Designing a minibinder for the Immunity protein 35 domain-containing protein of Stenotrophomonas sp. 278

Target sequence, possibly one domain of the protein: MISYETALARVLAELEQASVPVEVTYEGEFSDGWFFCYESKEFLTSGELSARLVGNCPILVDKYTEELVYLGTAQHPDDSVQDYLIMKRSEGTSASG

Starting binder, 69 residues: SGYYYEYYLYETEDENGNPVVYFLPKDYDEDAERIYAYVVDKNGVREEEISKELAKEIKKNGKDKSYIN

Predicted starting complex, target first:
């Protein structure tokens, strides 16, 4: 199990690999970890539509599996977290069967 | 996961003159039955199906825009 501080450090390290400067704009907590939303610093300061990130899936960190998982962008992150948990439980059930 | 995204960025306007920006993945399949791009406007980001004609216009006249994740 990893701590929040470790999870955040891993997310920031992942985001440092981006070709443009980005900033975490929202953090959510759930039963099995956290998720992080981010945006380009240029868009946050300028509002220029061309600077906006596209396909910037929120990053989920599972504190028990210690994995980073990219969520979809088609729905609210809270709903994507629920879909993640459903899929995780389904995979565990299949493995045990 | 370390994956890499590159886009053609194409600035234009909607029918009312409002700013719109298309982001077309550089690796899009020109021969696919359906082609999708991200569309950015004042209301946010959405994915939309675009015509092959528009995809060619974006590729020809767009700017390179790259993201590395």
């Amino acid at each position: 199990m990893i701590s929040y501080e470790t999870a955040l450090a891993r997310v920031l390290a992942e985001l440092e690999q981006a070709s443009v400067p980005v900033e975490v704009t929202y953090e959510g907590e759930f039963s099995d970890g956290w998720f992080f939303c981010y945006e380009s610093k240029e868009f946050l300061t300028s509002g220029e539509l061309s600077a906006r990130l596209v396909g910037n899936c929120p990053i989920l960190v599972d504190k028990y599996t210690e994995e980073l998982v990219y969520l979809g962008t088609a729905q609210h992150p809270d709903d994507s977290v629920q879909d993640y948990l459903i899929m995780k439980r389904s995979e565990g059930t299949s493995a045990s069967g | 996961s370390g994956y890499y995204y590159e886009y053609y960025l194409y600035e234009t306007e909607d029918e009312n003159g409002n700013p719109v920006v298309y982001f077309l993945p550089k690796d899009y399949d020109e021969d696919a039955e359906r082609i999708y791009a991200y569309v950015v406007d004042k209301n946010g980001v959405r994915e939309e199906e675009i015509s092959k004609e528009l995809a060619k216009e974006i590729k020809k006249n767009g700017k390179d825009k790259s993201y590395i994740n």

The site on the target includes helix residues E14, L15, Q17, L49 and S50, strand residues Y38 and Y70, and two loop stretches, A18 to V20 and R52 to C57. The binder meets it with residues from five strands. Both chains have a Y38, so watch which is meant. All structures here are computed, and every effect comes from a prediction model's assessment of the interface, not from an experiment. Each mutant is made from the running best and compared with it.

Q: What does I to Y at position 68, on binder strand 5, do?

A: The mutant is predicted to bind better and becomes the running best. Isoleucine rests against target S19, with a backbone hydrogen bond to it. Tyrosine leans on target Q17 instead, keeps that bond and adds one between its own backbone and that of S19, which may anchor the strand more firmly.

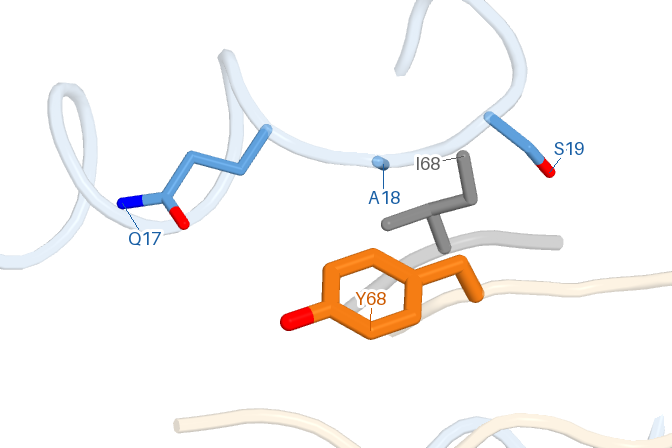
I to Y at position 68, with the old side chain gray, the new one orange and target Q17, A18 and S19 blue. These views use one predicted model apiece and draw its polar contacts as dashes; a bond that most other predictions lack is treated as absent in the text.

Q: How does V to F at position 40, on strand 3, fare?

A: It ranks far worse. Valine fits against target L49 and R52, whereas the mutant cannot be placed reliably on the target. The ring may be too large for the space.

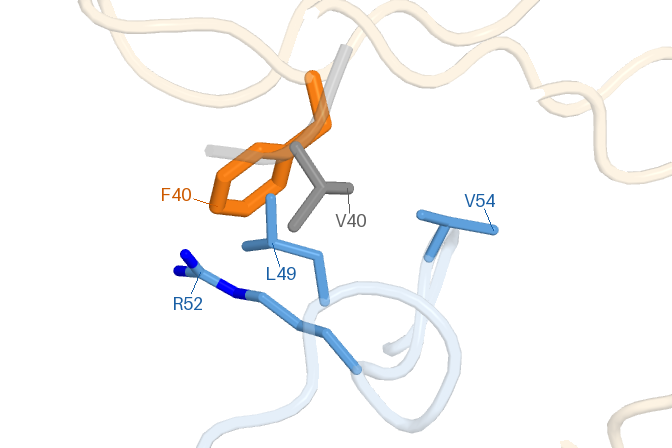
V to F at position 40, beside target L49, R52 and V54.

Q: What about V to W at position 40?

A: This is predicted to be very damaging, so valine stays. Again no dependable complex emerges. Both aromatic results suggest that the spot by target L49 and R52 suits a small side chain.

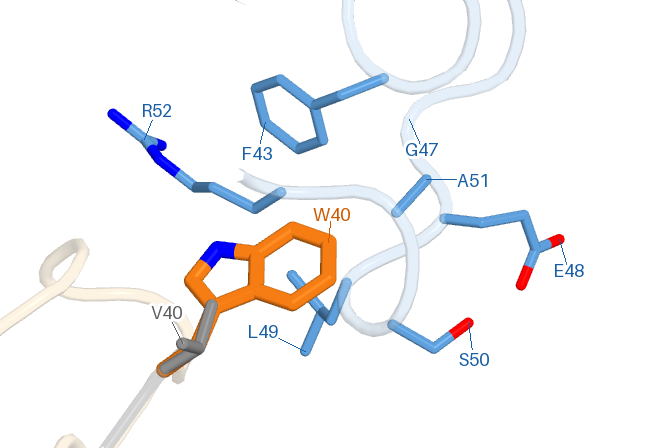
V to W at position 40, laid onto the earlier pose near target L49, S50 and R52.

Q: What follows from Y to L at position 38, on binder strand 3?

A: Predicted affinity decreases, and tyrosine is kept. Its ring covers target V54 and G55, while leucine reaches only V54. Binder Y67 also loses its hydrogen bond to the backbone of target R52. Glycine leaves the backbone exposed, and a flat ring probably covers it better.

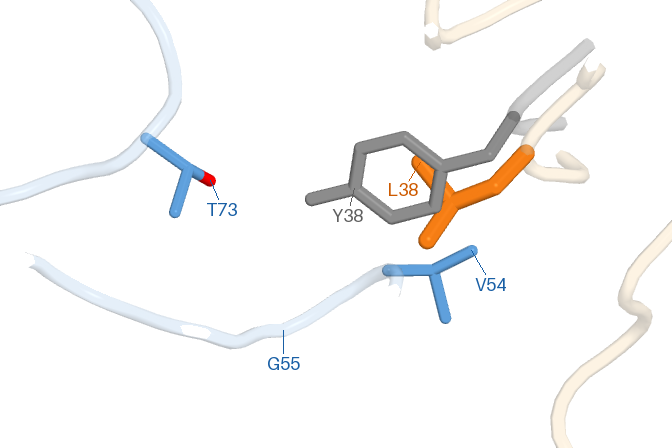
Y to L at binder position 38, with target V54, G55 and T73.

Q: How does Y to W at position 67, on strand 5, compare?

A: The calculation favors it, and it is carried forward. Tyrosine touches target L53 and hydrogen bonds to the backbone of R52. Tryptophan gives up that bond but spreads over target V20, Y38, L53 and N56, while binder N69 gains contact with target A18. The broader, largely nonpolar packing seems to outweigh the lost bond.

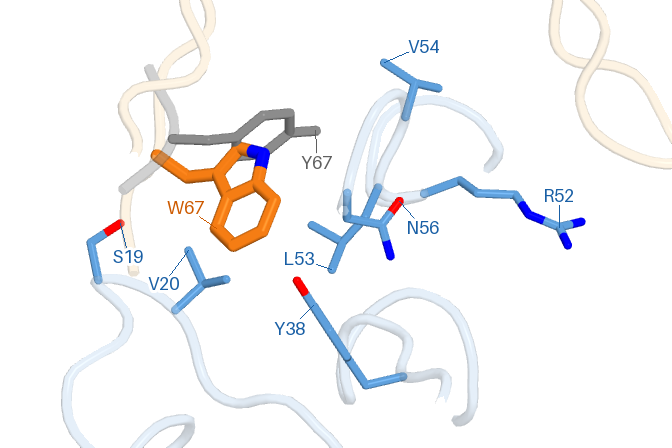
Y to W at position 67, among target V20, Y38, R52, L53 and N56.

Q: What happens with N to L at position 69, the binder's C-terminus?

A: Predicted affinity increases, making this the running best. Asparagine touches target A18 and hydrogen bonds to target Y38. Leucine nestles among target L15, A18, Y38 and Y70, a mostly hydrophobic patch that plausibly gains more from being covered than from a polar partner.

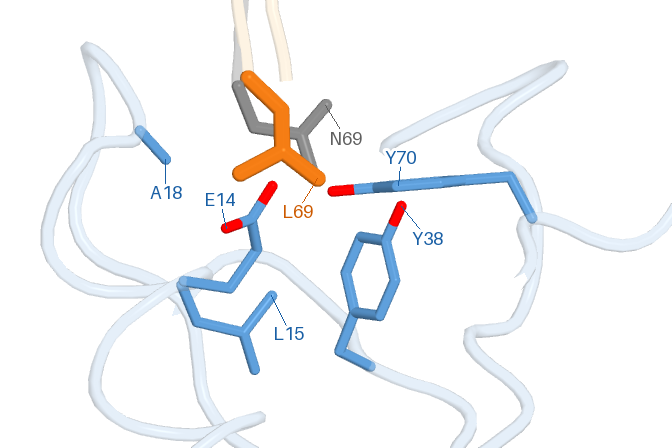
N to L at position 69, with target L15, A18, Y38 and Y70.

Q: With W67 and L69 in the binder, what does Y to L at position 38 do?

A: The mutant is predicted to bind far worse and is dropped. Tyrosine lies over target V54 and G55, but with leucine the model finds no trustworthy arrangement. The same mutation can evidently cost more in one background than in another.

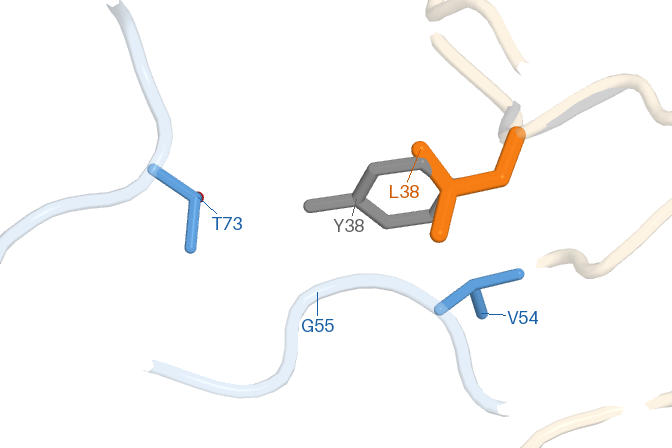
Y to L at binder position 38, laid onto the earlier pose by target V54, G55 and T73.

Q: What is the effect of Y to Q at position 68?

A: It is predicted to be tolerated, without gain, so tyrosine stays. Glutamine keeps both backbone hydrogen bonds with target S19 but no longer packs against it, and binder S1 loses a backbone hydrogen bond to target E14. The backbone links at 68 may matter more than the ring.

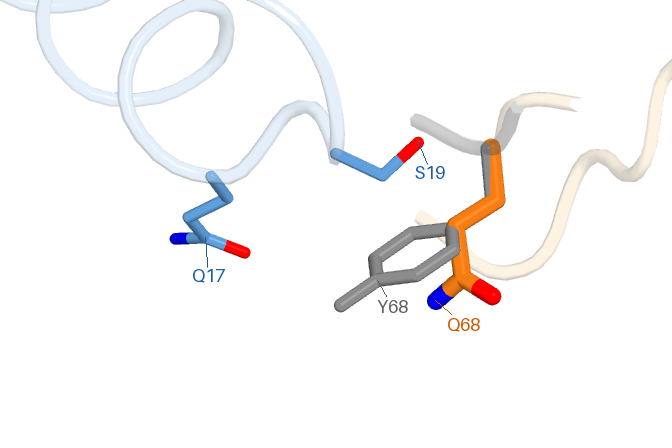
Y to Q at position 68, next to target Q17 and S19.

Q: How does F to D at position 23, on strand 2, turn out?

A: It is disfavored by the calculation and set aside. Phenylalanine spans target S50 and V54, while aspartate meets only V54. Binder Y7 loses its packing and hydrogen bond with target V54, and binder Y5 leaves target N56, although binder W67 gains contacts with target V54 and G55. A charge beside nonpolar V54 is probably costly.

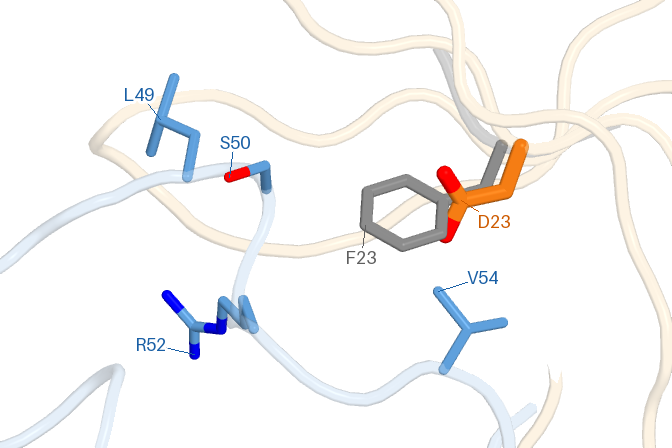
F to D at position 23, with target L49, S50, R52 and V54.

Q: And L to F at position 9, on strand 1?

A: It ranks about the same, and leucine remains. Either side chain sits against target S50, so the ring seems to add little. Elsewhere, binder K65 gains a hydrogen bond to the backbone of target R52, and binder Y5 loses touch with target G55.

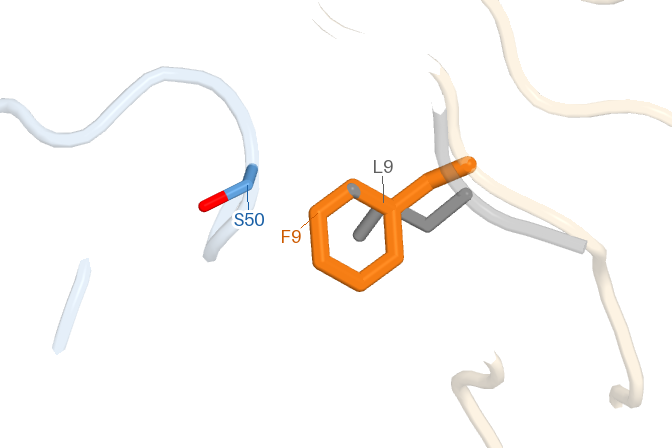
L to F at position 9, beside target S50.

Q: What does Y to L at position 68 do?

A: Predicted affinity decreases sharply, so the mutation is discarded. Tyrosine packs against target S19 and makes backbone hydrogen bonds with it, while the leucine mutant has no reliable placement. Since glutamine is tolerated and isoleucine ranks below tyrosine, a polar end may help here, but the contacts do not explain so large a drop.

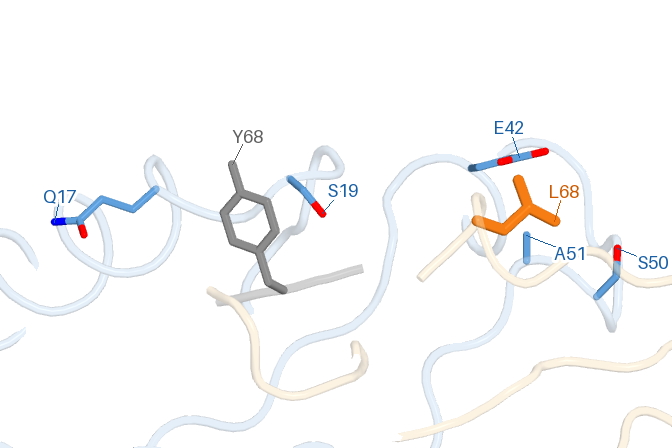
Y to L at position 68, laid onto the earlier pose with target Q17 and S19.

Q: What comes of S to H at position 1, in the binder's N-terminal loop?

A: Predicted affinity is essentially unchanged, and serine is retained. Backbone hydrogen bonds to target E14 and Y70 give way to packing against target Q17. This end of the chain appears adaptable.

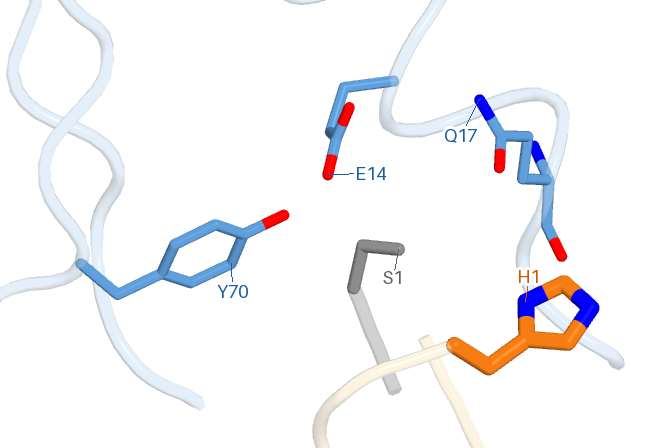
S to H at position 1, near target E14, Q17 and Y70.

Q: How does V to Y at position 45, on strand 4, fare?

A: It is predicted to bind worse, so valine stays. Valine contacts target R52 and V54. Tyrosine keeps V54 and hydrogen bonds to the backbone of G55, and binder Y5 and W67 also gain bonds to this loop's backbone. However, binder Y5, F23 and Y38 lose packing with target N56, S50 and G55, respectively. The added bulk may disturb the fit more than the new bonds repay.

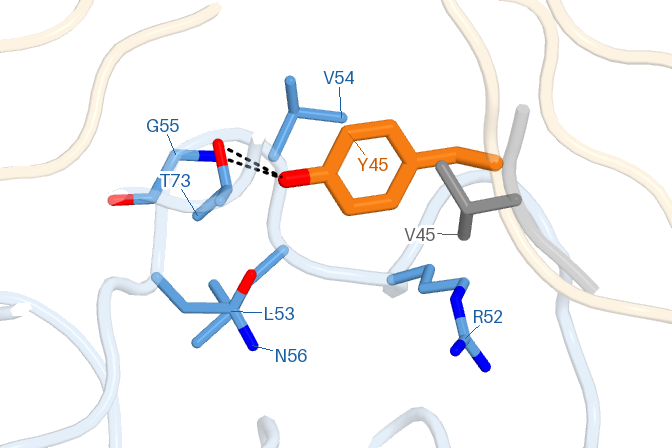
V to Y at position 45, along target R52 to N56.

Q: What about Y to R at position 5, on strand 1?

A: The calculation is indifferent, and the running best stands. Tyrosine lies against target G55 and N56, whereas arginine only grazes G55, and binder W67 loses contact with target V20. These contacts apparently contribute little.

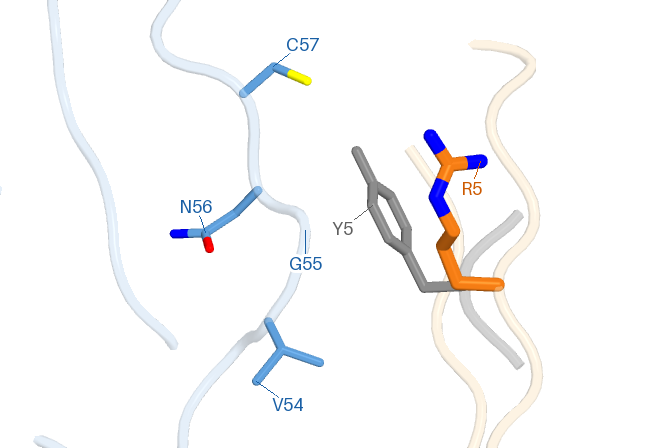
Y to R at position 5, with target V54, G55, N56 and C57.

Q: What happens with Y to M at position 38 of the binder?

A: This is strongly disfavored by the calculation and is not kept. Methionine holds target V54 but misses G55, and the binder shifts on the target. Binder S1, Y5 and V45 lose contacts with target E14, N56 and V54, respectively. Together with the leucine mutants, this suggests that tyrosine helps set the binder's orientation.

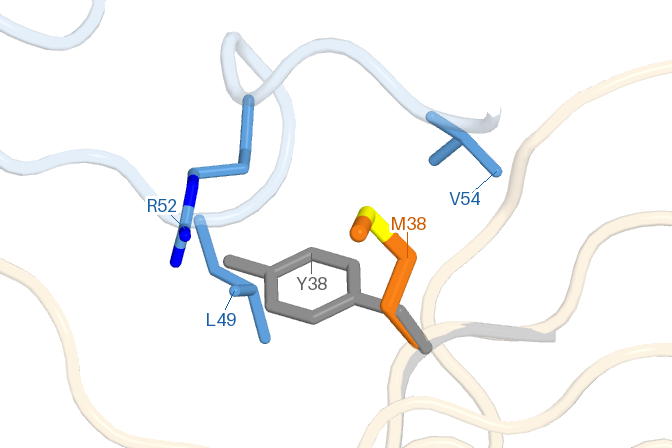
Y to M at binder position 38, with the old binder laid onto the new pose by target L49, R52 and V54.

Q: How does W to F at position 67 compare?

A: It is predicted to be tolerated but no better, so tryptophan remains. Both rings contact target V20 and L53, and phenylalanine trades target N56 for A18 and Y38. Binder L69 gains target E14, while binder Y5 loses target N56. With tyrosine ranking below tryptophan in an earlier background, a hydrophobic ring may count for more than size.

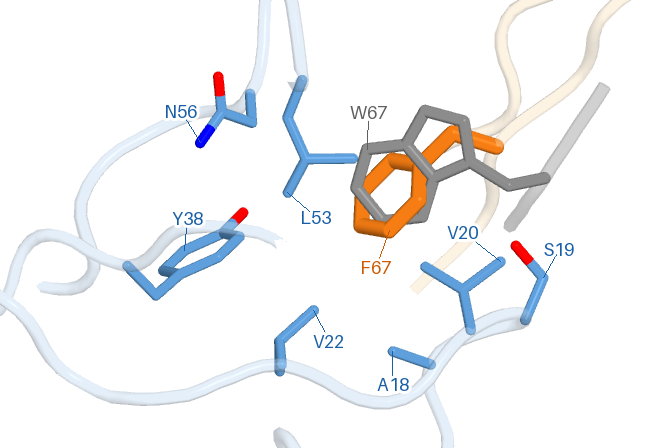
W to F at position 67, among target A18, V20, Y38, L53 and N56.

Q: What is the effect of F to I at position 23?

A: It ranks far worse, and phenylalanine stays. The ring bridges target S50 and V54, while the isoleucine mutant yields no convincing complex. As aspartate also ranks worse, the ring's shape may be needed, with hydrophobicity alone falling short.

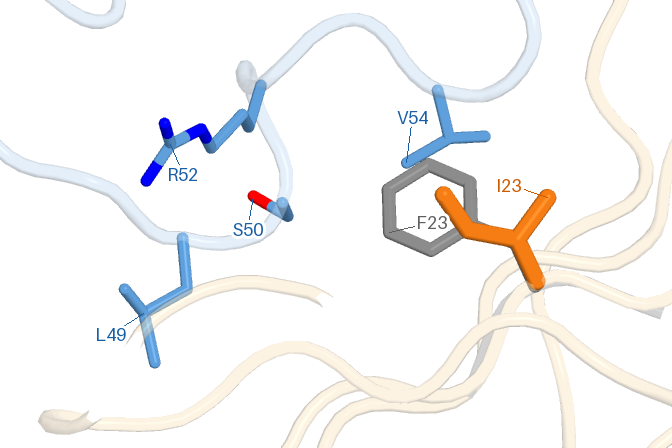
F to I at position 23, laid onto the earlier pose near target L49, S50, R52 and V54.

The overall best design carries Y to W at position 67, I to Y at position 68 and N to L at position 69. It ranks far better than the start, and its interface is predicted with confidence.

Final sequence: SGYYYEYYLYETEDENGNPVVYFLPKDYDEDAERIYAYVVDKNGVREEEISKELAKEIKKNGKDKSWYL

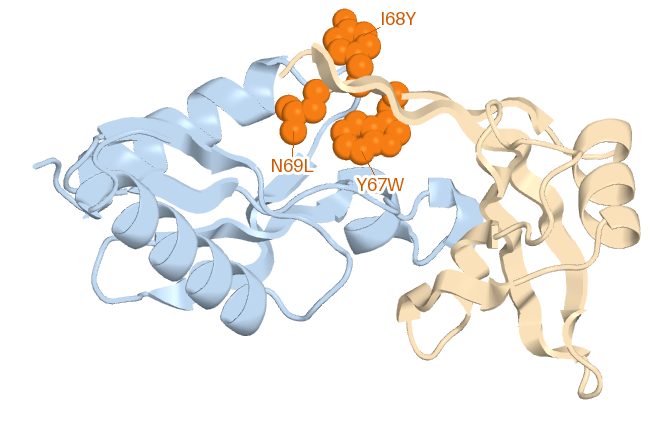
The final complex, with the target pale blue, the binder pale orange and the side chains that differ from the start as orange spheres.

The predictions favor a binder that grips two areas. On strand 5, they favor W or F at 67 against target V20 and L53, and leucine at 69 against target L15, A18, Y38 and Y70. Between them, Y or Q at 68 keeps the backbone hydrogen bonds with target S19. Along target L49 to G55, they favor the binder's aromatic F23 and Y38 around target V54, with compact valines at 40 and 45.

Binder positions 1, 5 and 9 each accept the one alternative tried. The calculation argues against bulky rings at 40 or 45, aliphatic replacements for the rings at 23 and 38, aspartate at 23, and leucine at 68.